# Substitutions in a minibinder against an HI0074 family protein

The target was the HI0074 family nucleotidyltransferase substrate binding protein from Bacteroidota.

Target sequence: MVEDIRWEQRFMNFKKALARLQMVQASDLASLSDLEKEGLIQRFEYTYELSWKTLQDFLRYKGYTDFAGPNATLSLALQDGYITDADGWRKMKKSRELMSHTYDEGQADLIASDIIEIYTHLFTQLSIRLTKESDQKQLNLF

Starting minibinder and first reference: ESPRARLLRRFDLTGRPPEEATGLFREILLEVARAFDEAPEEERDQVYDAFRALLDQIDDAWDAAQ

Predicted structure:
Amino acid sequence: MVEDIRWEQRFMNFKKALARLQMVQASDLASLSDLEKEGLIQRFEYTYELSWKTLQDFLRYKGYTDFAGPNATLSLALQDGYITDADGWRKMKKSRELMSHTYDEGQADLIASDIIEIYTHLFTQLSIRLTKESDQKQLNLF
Amino acid sequence: ESPRARLLRRFDLTGRPPEEATGLFREILLEVARAFDEAPEEERDQVYDAFRALLDQIDDAWDAAQ
């Protein structure tokens, strides 16, 4: 009961973060200011944190036990098909880890490009998948 | 006062019911975005650190409710 509510509320917050990430993505990357690139990267960081936390809450709702953290969560989600493209998610996790410390301008440009071309698509696919799960839950309750 | 301290003082979610803490998320996102835009470059990491801390407080609220 509490876990049923928890994952869906976090999912709503993930979707809010994703929507804000998508708004910045409409800009031409080559014309983005340093502030706009940093804003894009920060929105990615927020969205990534919410993505794996949403998946963790969701998997616990589905009855998975004895796991914690992004590595275990993403592995289980890939294994059971809640997310796809293992190489893409692995690259995303590495990009997020590089951001936990200082990084140079060339690295920031590469990450910003990957956010636009790869990572936002992976988040969008997760949003679609969990929307189906949320809709199926509502149908089962009635 | 640092951006981190100001955000955590404004949005102290410690001990709140989980639905209340989660319900503040839209306001948190808007204020975090404004704080990021206004912060000097060298202080922008503090805005992100505050956001992570607020996410941890939301987690704590849900964990305490279980």

All structures and binding outcomes here were computed rather than measured.

## F36→T + Q66→N

Binder F36, in helix 2, rested against target E38, G39 and Q42, while the terminal Q66 only grazed target V2, E3 and R6. Together, the substitutions were predicted to diminish binding. The variant could not be placed reliably on the target. Threonine was probably too small to replace the phenyl ring, although neither substitution was tested alone.

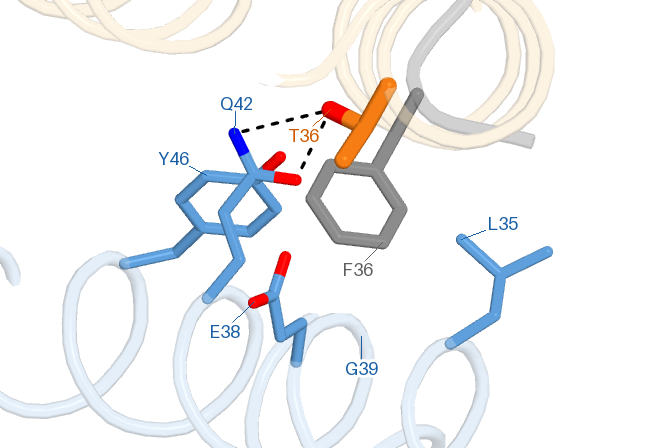
F36→T near target L35, E38, G39, Q42 and Y46, with the old side chain gray, the new one orange and target residues blue. Only one of the repeated predictions is pictured each time, with dashes for its possible hydrogen bonds; the text counts only contacts that most of the models share.

## G23→E + L30→E

In binder helix 2, G23 had no consistent partner and L30 lightly brushed target R20. This pair was predicted to boost binding, and the variant became the reference.

E23 made no lasting contact, but E30 lay against target K16 and formed a salt bridge with R20, suggesting that an acid suited this basic patch. Elsewhere, binder E19 gained contact with target I5, and binder R26 with target M12 and N13, while binder L29 lost target R20.

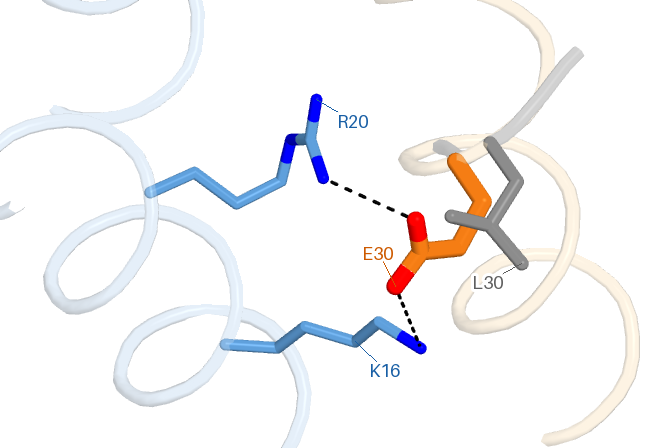
L30→E beside target K16 and R20.

## A65→R

Binder A65, at the end of helix 3, had only glancing contact with target V2. Arginine here was predicted to diminish binding sharply. It packed against V2, but binder E19 lost target I5, and binder R26 lost its hydrogen bond to target N13. The longer side chain may have shifted the binder enough to disturb these distant contacts.

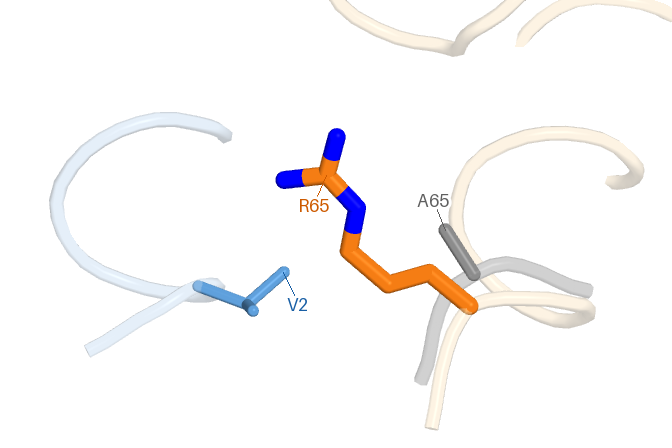
A65→R beside target V2.

## D59→Y + W62→M

In binder helix 3, D59 formed salt bridges with target R6, R10 and K53, and W62 covered target V2, I5, R6 and Q9. Replacing both was predicted to diminish binding greatly, and no dependable pose emerged. Losing the charge that paired with a basic cluster, the broad indole surface, or both could account for this.

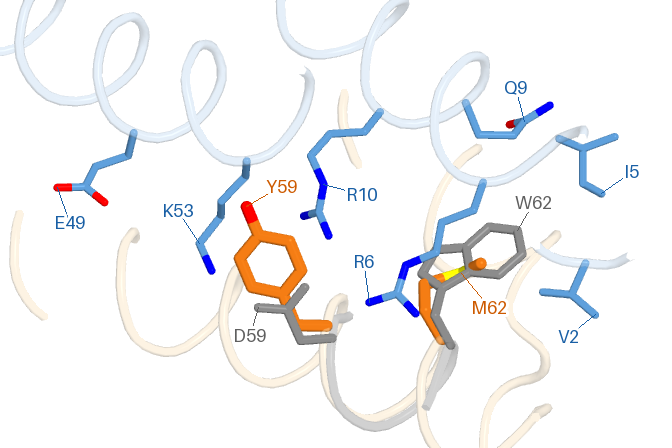
D59→Y + W62→M overlaid on the reference pose, with target V2, I5, R6, Q9, R10, E49 and K53.

## F51→V + W62→Q

Binder F51, in helix 3, sat against target Y46, E49 and L50, while W62 lay along the target's N-terminal helix. The prediction was for severely diminished binding. The variant's placement was uncertain, plausibly because two large aromatic surfaces had given way to smaller side chains. As before, the share due to W62 could not be separated.

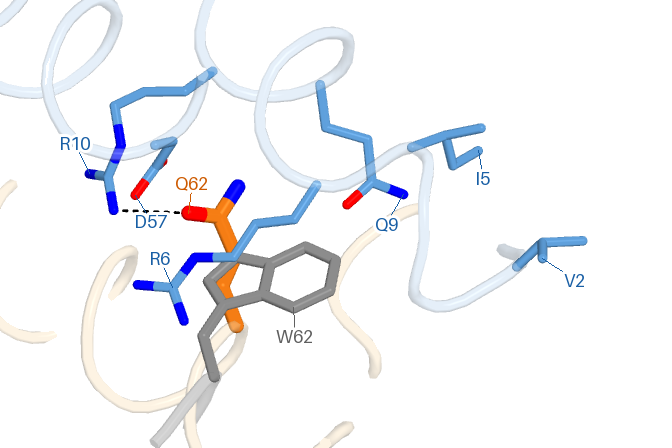
W62→Q among target V2, I5, R6, Q9, R10 and D57.

## F25→I

From helix 2, binder F25 contacted target N13 and L50. This single substitution was predicted to diminish binding substantially, and it left no well-defined pose. Isoleucine is also hydrophobic, so the site seemed to need the reach or flat shape of the ring. Its β-branching may also have suited the helix less well.

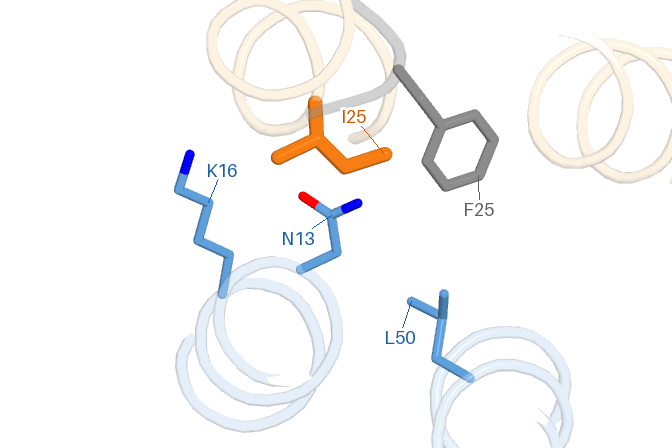
F25→I near target N13, K16 and L50.

## V32→L + R44→N

Binder V32, in helix 2, touched target Y46, and binder R44, in helix 3, formed a salt bridge with target E38. Binding was predicted to diminish with the two substitutions.

L32 kept no regular contact, and binder L29 met Y46 instead. N44 hydrogen-bonded to target E38 and leaned on Q42. A neutral hydrogen bond may have been a poor exchange for a charge pair, or leucine may have fitted badly in the space valine had filled.

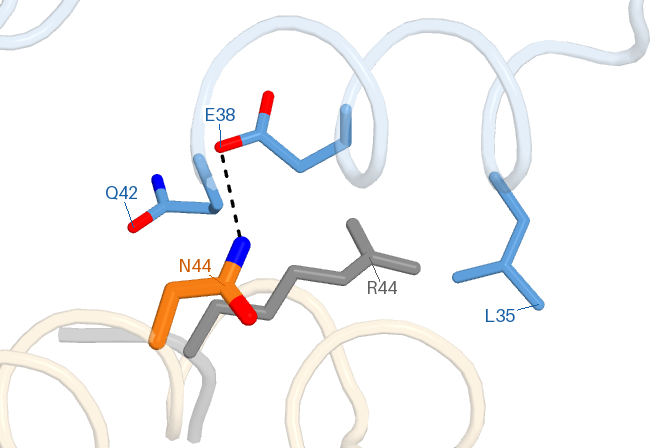
R44→N near target L35, E38 and Q42.

## Y48→N + D63→L

In helix 3, binder Y48 packed against target E45, Y46 and R96 and hydrogen-bonded to E49 and R96. Binder D63 formed a salt bridge with target R6. Changing both was predicted to diminish binding markedly.

The binder adopted a different pose, with N48 hydrogen-bonding to the backbone of target Q9 and touching N13, and L63 lacking a stable partner. Removing contacts at two widely spaced points on the helix probably undermined the earlier arrangement.

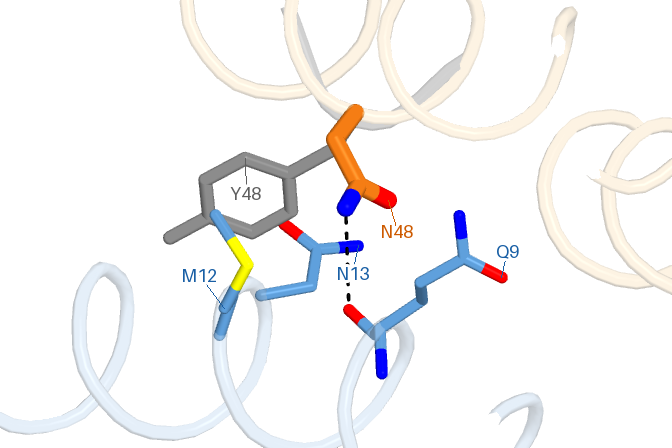
Y48→N near target Q9, M12 and N13, with the reference binder overlaid on the new pose.

## D63→F

This variant changed only binder D63, a salt-bridge partner of target R6. Phenylalanine was predicted to diminish binding. The pose again differed, and F63 settled against target E36, G39 and R43. Both variants lacking D63 had moved, suggesting that its charge helped to position the binder.

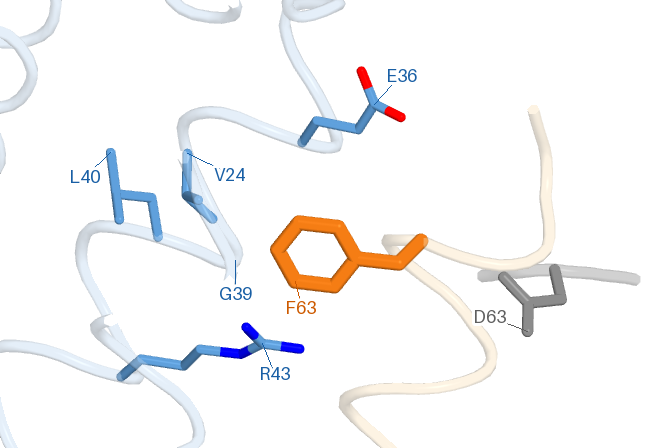
D63→F near target V24, E36, G39, L40 and R43, with the reference binder overlaid on the new pose.

## E30→L

Binder E30 lay against target K16 and paired with R20. Restoring the original leucine, with binder E23 retained, was predicted to diminish binding. L30 touched R20 but could not form a salt bridge. This reversal isolated position 30 and indicated that its glutamate had contributed to the earlier gain, probably through charge pairing.

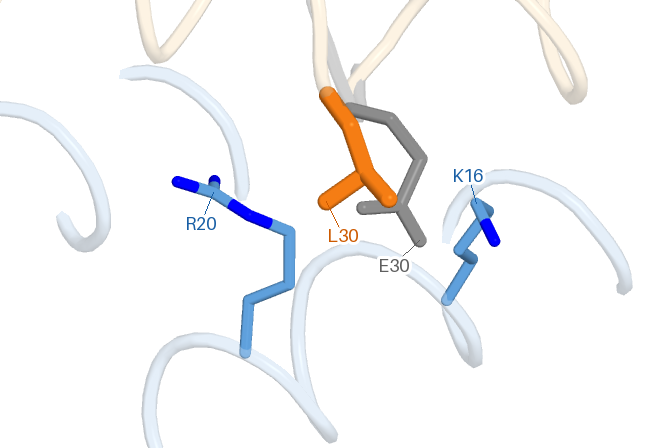
E30→L beside target K16 and R20.

## E19→P

Binder E19, early in helix 2, contacted target I5. With proline there, predicted binding diminished steeply, and no trustworthy pose was found. Proline restricts the backbone and lacks an amide hydrogen, so it may have altered the start of the helix as well as removing a side-chain contact.

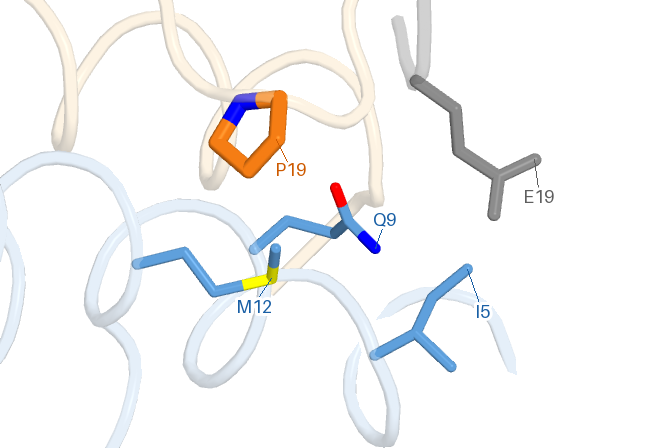
E19→P overlaid on the reference pose, with target I5, Q9 and M12.

## E30→Q

Binder E30, which engaged target K16 and R20, was exchanged for a neutral residue of nearly the same shape. The substitution was predicted to diminish binding strongly. Q30 held no persistent contact with the target. Charge therefore seemed more important than shape here, and leucine may have cost less than glutamine because it still packed against R20.

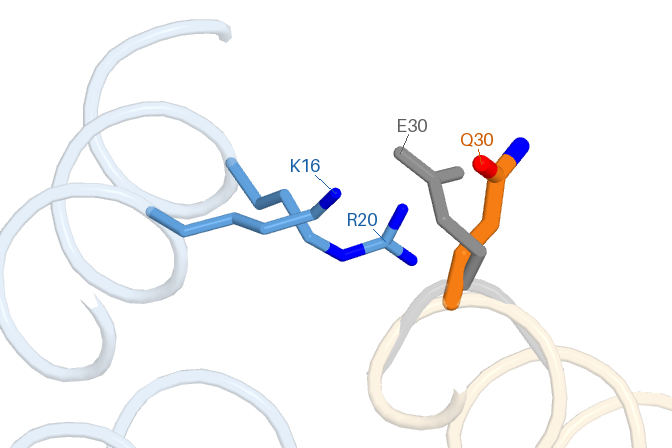
E30→Q beside target K16 and R20.

## D45→Q

Binder D45, in helix 3, had no regular contact with the target. Glutamine was predicted to boost binding, and this variant became the reference, retaining E23 and E30. Q45 had no consistent partner either, so the contacts did not explain the gain. Glutamine's greater tendency to form helices was one possible cause.

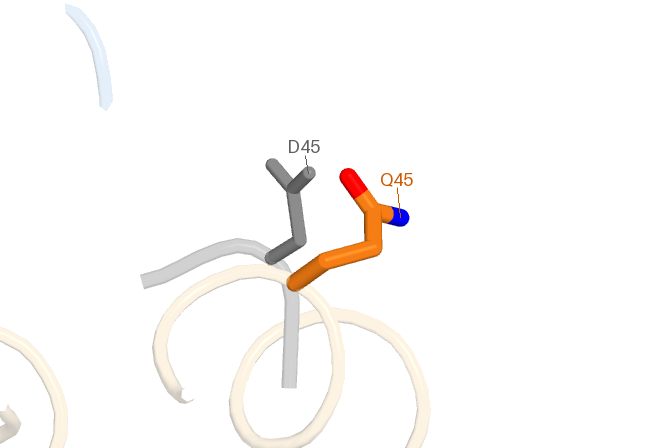
D45→Q, with no target residue close enough to be drawn.

## A33→D + Y48→D

Binder A33, in helix 2, skimmed target R20 and Y46. Binder Y48 rested on target E45 and Y46 and hydrogen-bonded to R96. The two aspartates were predicted to diminish binding heavily.

No reliable complex was obtained. D48 would have replaced a ring with a negative charge near target E45 and E49, and D33 might have been partly buried beside Y46. Either could have been responsible.

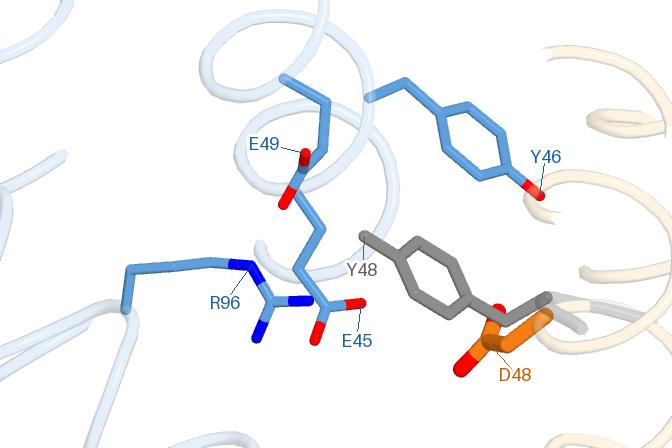
Y48→D overlaid on the reference pose, with target E45, Y46, E49 and R96.

## R26→D

In helix 2, binder R26 stretched across target M12, N13 and K16 and hydrogen-bonded to N13. Reversing its charge was predicted to boost binding, and D26 joined the earlier retained substitutions in a new reference.

D26 packed against target K16, formed a salt bridge with it and made a backbone hydrogen bond with target R20. Turning a like-charge encounter into an attraction probably outweighed the lost contacts with M12 and N13.

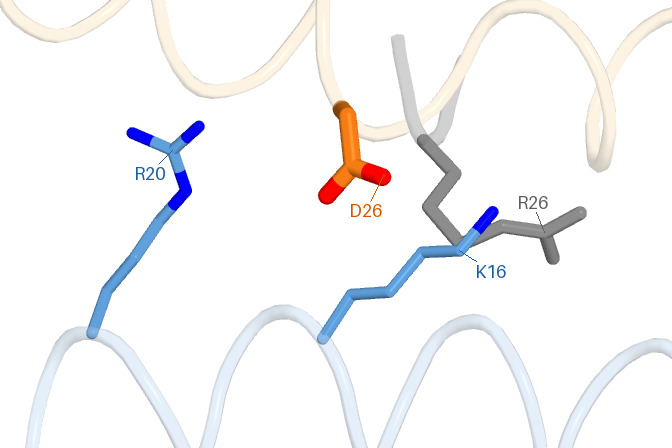
R26→D beside target K16 and R20, with the previous binder overlaid on the new pose.

## T22→D

Binder T22, in helix 2, touched target Q9 and M12, hydrogen-bonded to Q9 and made a backbone hydrogen bond with target K16. Aspartate was predicted to diminish binding by a wide margin.

D22 still touched Q9 and gained a hydrogen bond to target N13, but the earlier hydrogen bonds and the M12 contact were gone. Threonine's hydroxyl and methyl groups seemed to match this partly polar, partly nonpolar surface better than a carboxylate did.

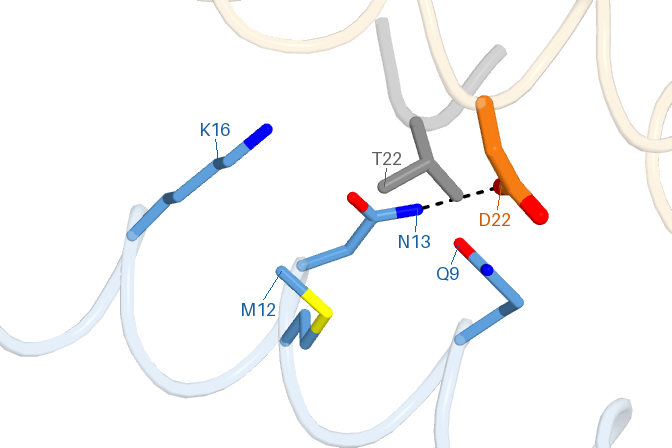
T22→D among target Q9, M12, N13 and K16.

## R44→M

Binder R44 formed a salt bridge with target E38. Methionine, long but uncharged, was predicted to diminish binding greatly. M44 scarcely reached E38, binder F36 lost target G39, and binder R52 lost target E49. The charge pair probably secured this end of the interface, a reading consistent with the earlier variant containing N44.

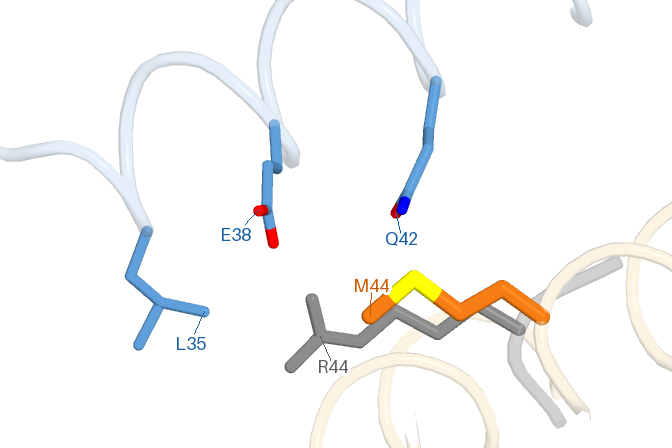
R44→M near target L35, E38 and Q42.

## G23→E + R26→D + L30→E + D45→Q

The best design was the reference established by R26→D. Its four substitutions together were predicted to boost binding greatly over the start, and its interface was modelled with confidence.

Final sequence: ESPRARLLRRFDLTGRPPEEATELFDEILEEVARAFDEAPEEERQQVYDAFRALLDQIDDAWDAAQ

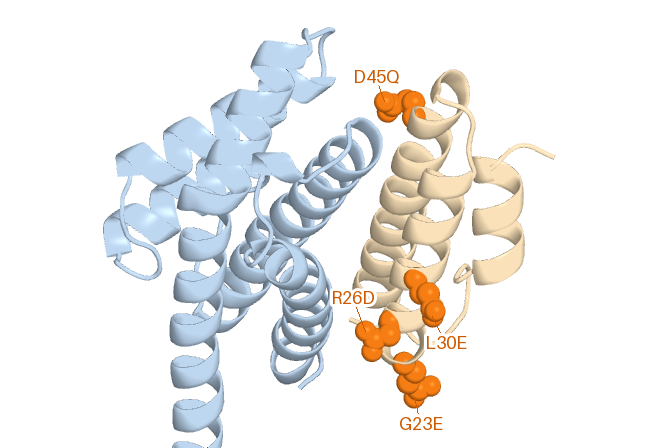
The final complex, with the target pale blue, the binder pale orange and side chains that differ from the start as orange spheres.

## What the predictions favored

Along binder helix 2, the predictions favored threonine at 22 against target Q9 and M12, an aromatic ring at 25 against target N13, K16 and L50, and an acid at 26 facing target K16 and R20. Glutamate was also preferred at 30, although it was tested before R26→D and was not among the final design's main contacts. Binder L29, V32 and F36 continued the nonpolar face toward target A17, Y46 and G39, respectively.

Along binder helix 3, the favored charges were positive at 44, opposite target E38, and negative at 63, opposite target R6. Binder D59 paired with target R6, R10 and K53. The binder's aromatic Y48 and F51 met target Y46, and its W62 covered the target's N-terminal helix. Support for keeping V32, F36, Y48, F51, D59 and W62 came only from their contacts and from paired substitutions, and L29 was never varied.

The predictions argued against shrinking the binder's interface aromatics, neutralizing its salt bridges, or introducing proline at 19, aspartate at 22 or arginine at 65. They favored keeping the aromatic contacts intact and placing acids where a target lysine or arginine could pair with them.